# Side-chain choices in a minibinder against a polyprenyl synthetase

The target is a polyprenyl synthetase from Xanthomonadaceae, or possibly one domain of that protein. The site is a largely helical surface, where leucines and isoleucines lie among acidic residues and arginines.

Target sequence: MDIEALLGAALREAGYGQDAIGSAMPRILRILEAEDVRIEMGRDLSRKEREYVRLQLELGLSVREVVAGLKSR

Starting binder, 72 residues: SKKKKGKVKLTAKQKALIAEVVAEYNAYILRKYRKNYDNASDEEKKEIKKILRKGRKQALEEIIEELEEENQ

The predicted pose of the binder on its target:
Amino acid sequence: MDIEALLGAALREAGYGQDAIGSAMPRILRILEAEDVRIEMGRDLSRKEREYVRLQLELGLSVREVVAGLKSR
Amino acid sequence: SKKKKGKVKLTAKQKALIAEVVAEYNAYILRKYRKNYDNASDEEKKEIKKILRKGRKQALEEIIEELEEENQ
Repeated sequence: MDIEALLGAALREAGYGQDAIGSAMPRILRILEAEDVRIEMGRDLSRKEREYVRLQLELGLSVREVVAGLKSR
Repeated sequence: SKKKKGKVKLTAKQKALIAEVVAEYNAYILRKYRKNYDNASDEEKKEIKKILRKGRKQALEEIIEELEEENQ
């Protein structure tokens, strides 16, 4: 599945321009990676945990690395 | 800048389209990362679905926020 293409098409249908979509897409994909972390953890994350996830993904850590960090605490 | 005149210009139909794509992503990820989902109890599956629904709603709001910031 090519989530970037599917999401881009949906955003274009919603009226966003290609430039705005392209500029925001890396951050949008990180939002989806944060969903990966929540699914892998199998439980609700606290506000502090969600902030940790967001910052670590922004630094370039993989979903697996972020999950490992959460589980080691 | 984002203002009180509504940061979200999308109709409910447009929001549902984006949320459906996020839901497809979550289903794919669930299959990829939790190989034993099929072996989970009904109660565990119910909890996972609740987490996915909540996450879909949050992700949609965040995606819209990111796009609104790009229009600044």

The binder's first helix runs past target Ala14, Leu7 and Ile3 toward Asp36 and Ile39. Its second returns from the target loop at Gly42 to Asp44, crossing Ile31 and Ile28 to reach Tyr16. Each trial mutates the best design so far, called the reference, and is compared with it. All structures and binding effects here come from computation, not experiment.

1. Binder alanine 59, which grazes target Ile31 and Glu35, is mutated to lysine. The change is predicted to diminish binding and is dropped. No reliable pose emerges, but a charged group may be poorly accommodated beside Ile31.

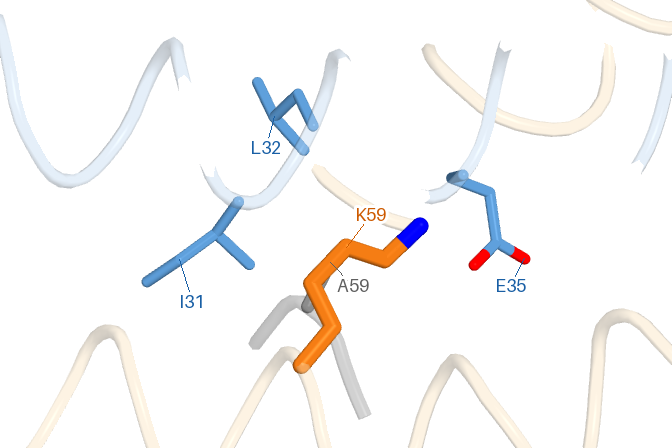
Alanine 59 to lysine, with the old side chain gray, the new one orange, and target Ile31, Leu32 and Glu35 blue. The close-ups each come from a single predicted structure, whose polar contacts are dashed; the text goes by what most predictions agree on, which may be fewer bonds.

2. Two mutations come together: leucine 67 to tryptophan and asparagine 71 to tyrosine. The leucine nestles among target Leu11, Tyr16, Ile21 and Ile28, while the asparagine brushes Tyr16 and Ala20. The pair is predicted to diminish binding greatly, so the reference stands. The complex cannot be modelled with confidence. Tryptophan may overfill the leucine's pocket, though this trial cannot separate the mutations.

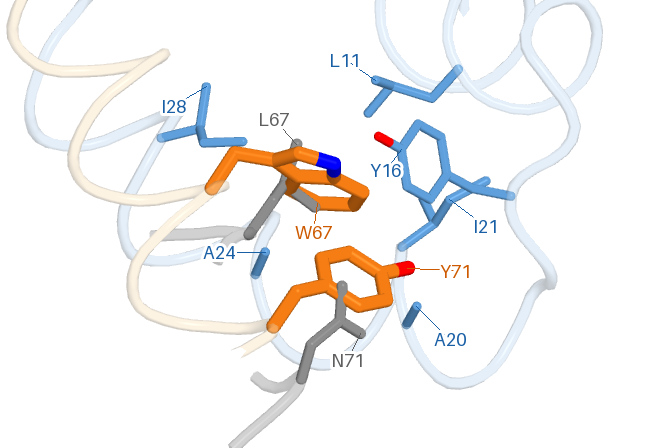
Leucine 67 to tryptophan and asparagine 71 to tyrosine, with target Leu11, Tyr16, Ala20 and Ile28.

3. Isoleucine 51, resting against target Gly42 and Arg43, becomes phenylalanine. This is predicted to boost binding and gives a new reference. Phe51 keeps both contacts, adds packing against Arg38 and Ile39, and makes a backbone hydrogen bond with Arg38. The broader ring probably covers enough extra surface to outweigh the loss of binder Gln58's hydrogen bond to that arginine.

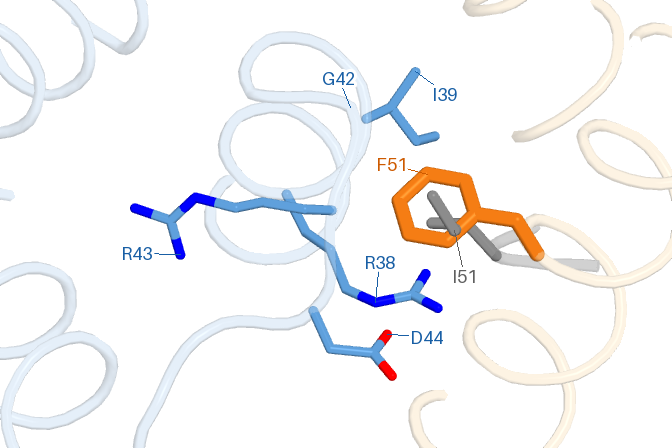
Isoleucine 51 to phenylalanine, with target Arg38, Ile39, Gly42 and Arg43.

4. Asparagine 71 to tyrosine is now tried alone, at a loop position lying against target Tyr16. Predicted binding is essentially unchanged, and the asparagine stays. The tyrosine meets target Ala24 and Arg27 instead, apparently an even exchange. This points to the tryptophan as the likely cause of the loss in trial 2.

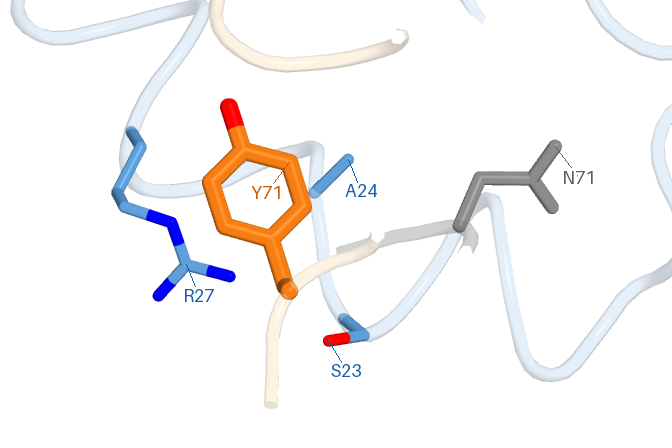
Asparagine 71 to tyrosine, with the old binder laid onto the new pose beside target Ser23, Ala24 and Arg27.

5. Glycine 55, in the second helix and in faint contact with target Glu35 and Arg38, is mutated to histidine. Predicted binding diminishes sharply, and glycine is retained. There is no dependable pose to inspect, but the helix may pass too close to the target to admit a ring.

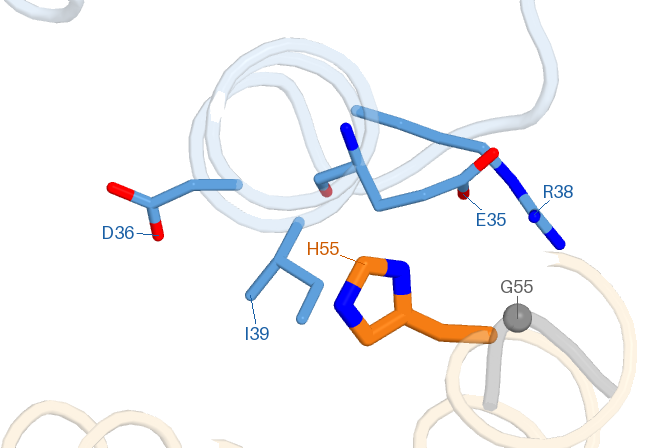
Glycine 55 to histidine, with target Glu35, Asp36, Arg38 and Ile39.

6. Tyrosine 25 to lysine replaces a residue that touches target Ile3 and Leu32 and hydrogen-bonds to the Leu32 backbone. Binding is predicted to stay about level, leaving the reference in place. Lysine preserves both packing contacts and forms a salt bridge with target Asp36, while contacts around binder Leu10 and Gln14 rearrange. Its hydrocarbon stem and charged tip seem to stand in for the ring and hydroxyl.

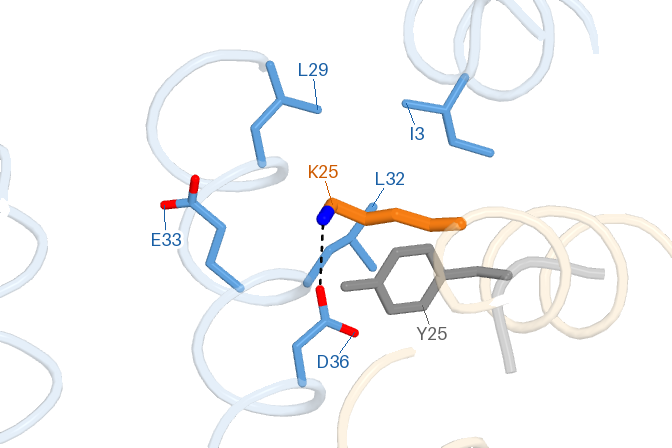
Tyrosine 25 to lysine, with target Ile3, Leu32 and Asp36.

7. Leucine 67, seated among target Leu11, Tyr16 and Ile28, becomes lysine. The mutation is predicted to diminish binding severely and is discarded. The pose is uncertain, but burying a charge among these hydrophobic residues is probably costly.

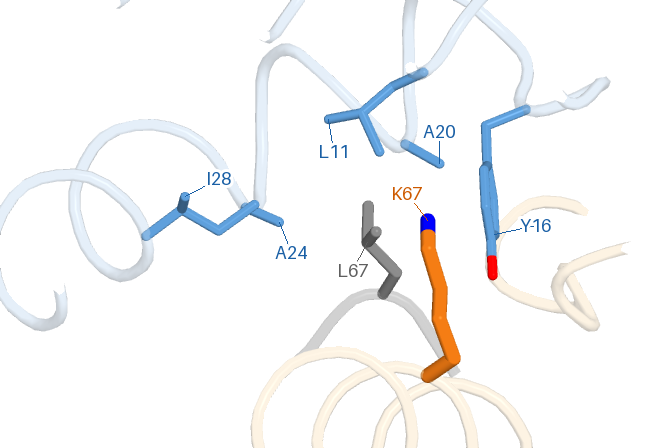
Leucine 67 to lysine, with the variant laid onto the earlier design's pose near target Leu11, Tyr16 and Ile28.

8. Tyrosine 25 to isoleucine is combined with isoleucine 63 to leucine. The tyrosine contacts target Ile3 and Leu32, and binder Ile63 lies against target Ile28 and Ile31. Together they are predicted to diminish binding greatly, and neither is kept. No trustworthy pose results. The lost polar tip at 25, the altered branching at 63, or both could be responsible.

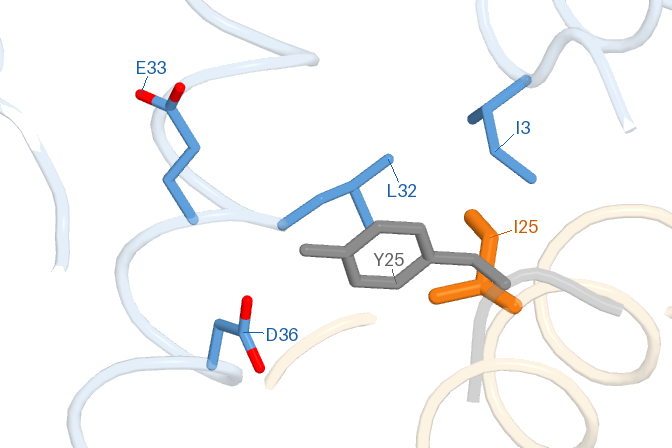
Tyrosine 25 to isoleucine, with target Ile3, Leu32 and Asp36.

9. This trial pairs glutamate 24 to lysine with isoleucine 29 to asparagine. The glutamate has no lasting target contact, whereas the isoleucine leans on target Asp36 and Ile39. The pair is predicted to boost binding, and both enter the reference. Asn29 hydrogen-bonds to Asp36 and still touches Ile39, while Lys24 just reaches target Met1. A polar neighbour for Asp36 may help, as may added positive charge near an acidic surface, but their shares are unknown.

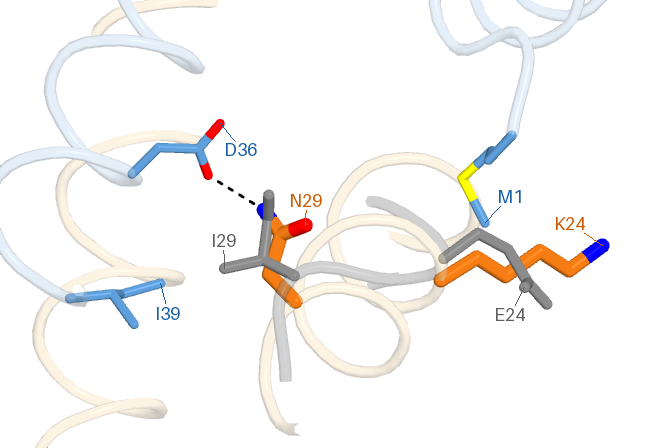
Isoleucine 29 to asparagine and glutamate 24 to lysine, with target Met1, Asp36 and Ile39.

10. Tyrosine 25 to histidine accompanies tyrosine 33 to threonine. The first tyrosine touches target Ile3 and Leu32 and hydrogen-bonds to Asp36; the second covers Ile39. Predicted binding diminishes, so both tyrosines remain. His25 keeps the hydrogen bond and both hydrophobic partners, but Thr33 scarcely reaches Ile39. Reduced packing by either smaller residue could explain the loss.

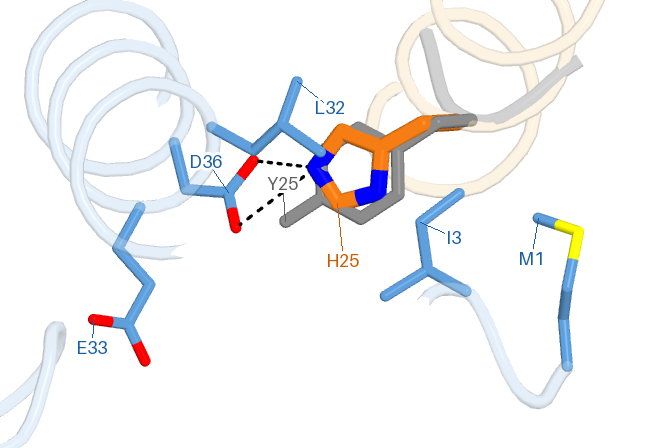
Tyrosine 25 to histidine, with target Ile3, Leu32 and Asp36.

11. Alanine 59, only lightly touching target Ile31, is mutated to methionine. A predicted boost in binding makes this the reference. Met59 extends across target Ile31, Leu32 and Glu35, although binder Ile63 loses contact with Leu32. Set beside the lysine of trial 1, this suggests a space that welcomes a long side chain if it is nonpolar.

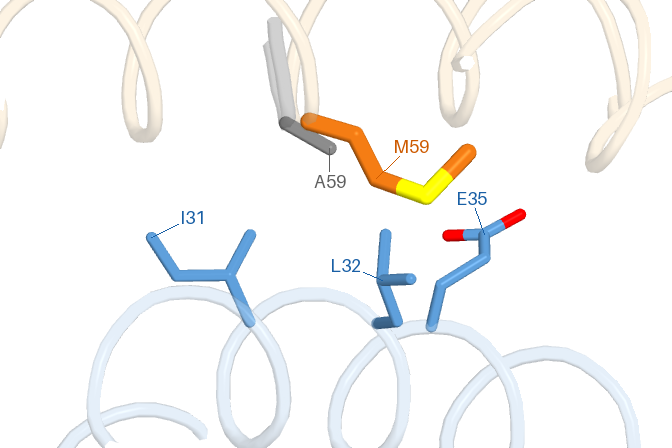
Alanine 59 to methionine, with target Ile31, Leu32 and Glu35.

12. Glycine 55, still skimming target Glu35 and Arg38, becomes lysine. This is predicted to diminish binding steeply and is set aside. Again no reliable pose is found. Since a flexible chain fares as poorly as a ring, even with a glutamate nearby, lack of room is the likeliest reason.

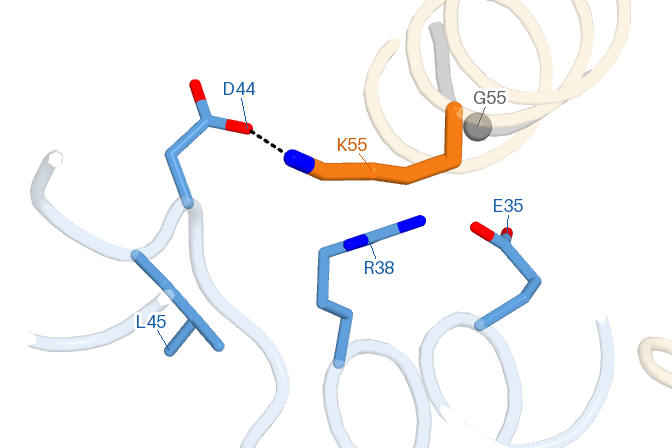
Glycine 55 to lysine, with target Glu35, Arg38 and Asp44.

13. Tyrosine 25 to phenylalanine removes the hydroxyl from a residue that lies against target Ile3 and Leu32 and hydrogen-bonds to Asp36. Binding is predicted to diminish, and the reference holds. The ring keeps its packing and also meets Glu35, but the hydrogen bond is gone. Together with the tolerated lysine, this suggests that a polar partner for Asp36 matters here.

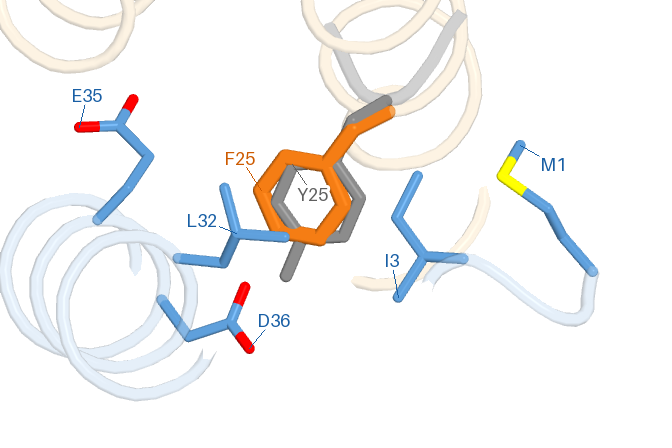
Tyrosine 25 to phenylalanine, with target Ile3, Leu32, Glu35 and Asp36.

14. Leucine 17 to lysine is tried with lysine 54 to asparagine. The leucine rests on target Glu13 and Ala14, and binder Lys54 forms a salt bridge with target Asp44. The combination is predicted to diminish binding and is not adopted. Lys17 gains a salt bridge to Glu13 but leaves Ala14, while Asn54 holds Asp44 by just a hydrogen bond. The new ion pair may not repay what the two positions give up.

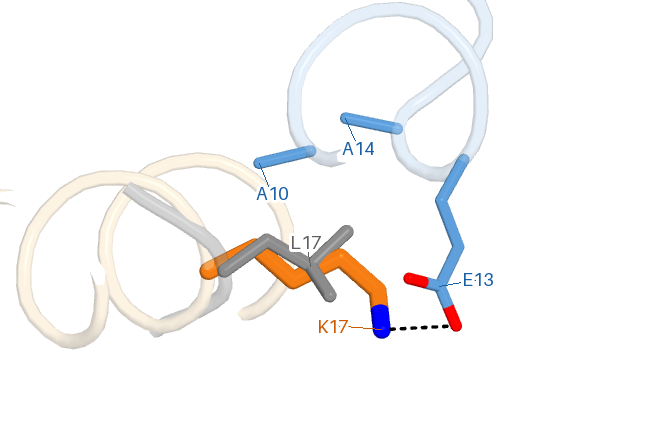
Leucine 17 to lysine, with target Ala10, Glu13 and Ala14.

15. Leucine 52, which contacts target Ile39, is mutated to methionine. Predicted binding hardly moves, and leucine is kept. Methionine touches the same residue, suggesting that either hydrophobic chain serves. A salt bridge also appears between binder Glu62 and target Arg50, without evident net benefit.

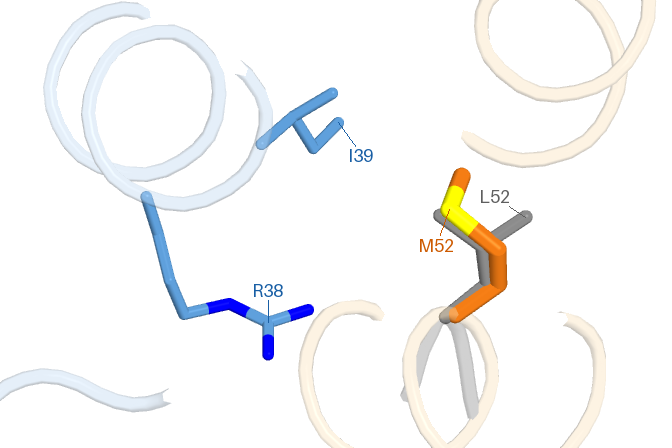
Leucine 52 to methionine, with target Arg38 and Ile39.

16. Leucine 67 to tyrosine changes the residue lying among target Leu11, Tyr16 and Ile28. It is predicted to diminish binding greatly, leaving the reference unchanged. Of those three partners, the tyrosine retains only Tyr16. As with tryptophan, a large ring seems unable to settle where leucine fits.

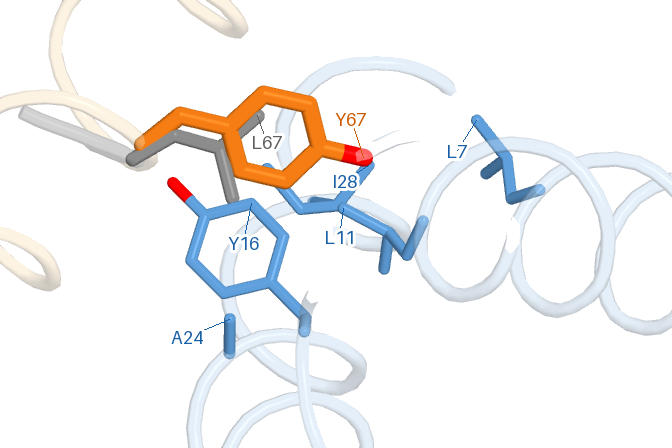
Leucine 67 to tyrosine, with target Leu11, Tyr16 and Ile28.

17. Arginine 34, in the loop after the first helix and without a stable target contact, becomes tyrosine. The mutation is predicted to boost binding and is carried forward. Tyr34 lies against target Ile39, and neighbouring binder Tyr33 gains hydrogen bonds to target Asp36 and Glu40. The benefit may come both from covering Ile39 and from better positioning that neighbour.

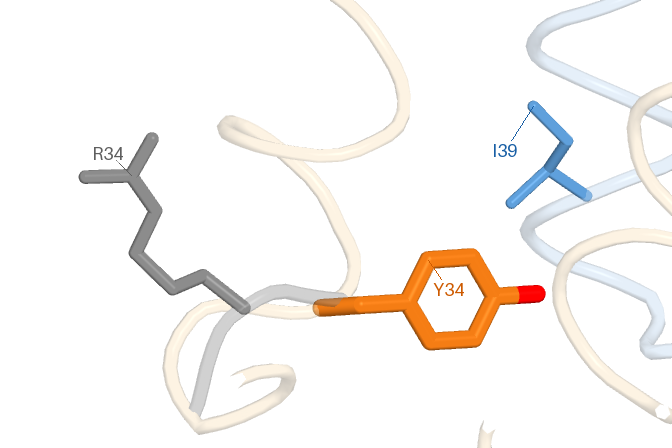
Arginine 34 to tyrosine, with target Ile39.

18. Asparagine 29, now touching only target Ile39, is mutated to serine. Binding is predicted to remain much the same, so asparagine stays. Serine makes only glancing contact with target Asp36 and Ile39, and binder Lys32 and Tyr33 lose their polar links to Asp36. The contacts do not explain why these losses cost so little.

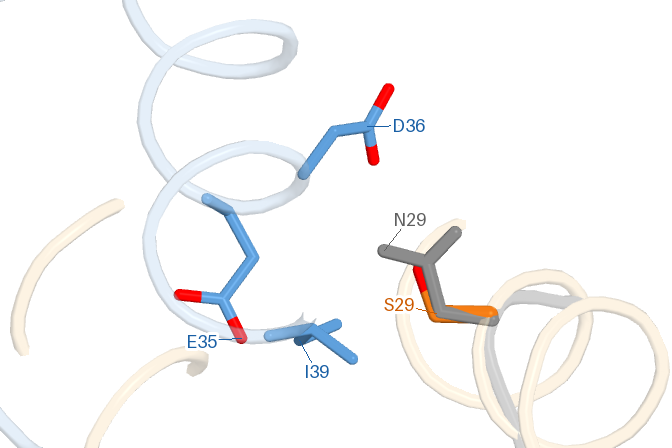
Asparagine 29 to serine, with target Glu35, Asp36 and Ile39.

The best design is the reference from trial 17, predicted to bind far better than the start. It carries glutamate 24 to lysine, isoleucine 29 to asparagine, arginine 34 to tyrosine, isoleucine 51 to phenylalanine and alanine 59 to methionine.

Final sequence: SKKKKGKVKLTAKQKALIAEVVAKYNAYNLRKYYKNYDNASDEEKKEIKKFLRKGRKQMLEEIIEELEEENQ

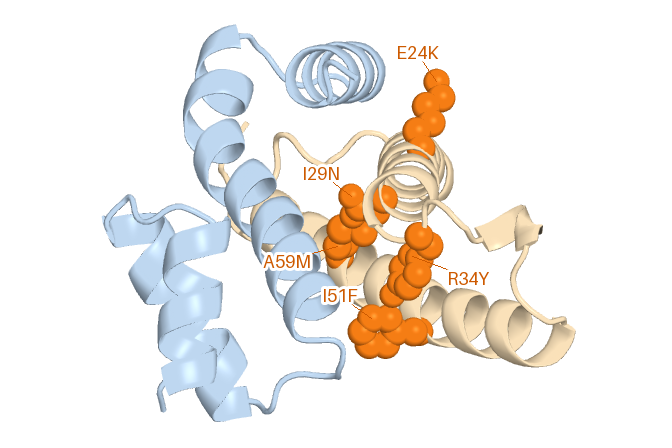
The whole final complex, with the target pale blue, the binder pale orange and side chains that differ from the start as orange spheres.

The predictions favor a binder whose second helix fits the target's hydrophobic surface closely: leucine at 67 among target Leu11, Tyr16 and Ile28, methionine at 59 over Ile31 and Leu32, and glycine at 55 where space appears tight. Around target Ile39 they favor aromatic rings at binder positions 34 and 51, with leucine or methionine at 52. Target Asp36 appears to call for polar partners. Binder position 25 does best with tyrosine or lysine, which combine packing with a polar tip, while the case for Lys24, Asn29, Tyr33, Leu17, Lys54 and Ile63 in the binder rests on paired mutations. The predictions weigh against lysine at 59 and phenylalanine at 25, and most heavily against a bulky side chain at 55 or a charge or large ring at 67.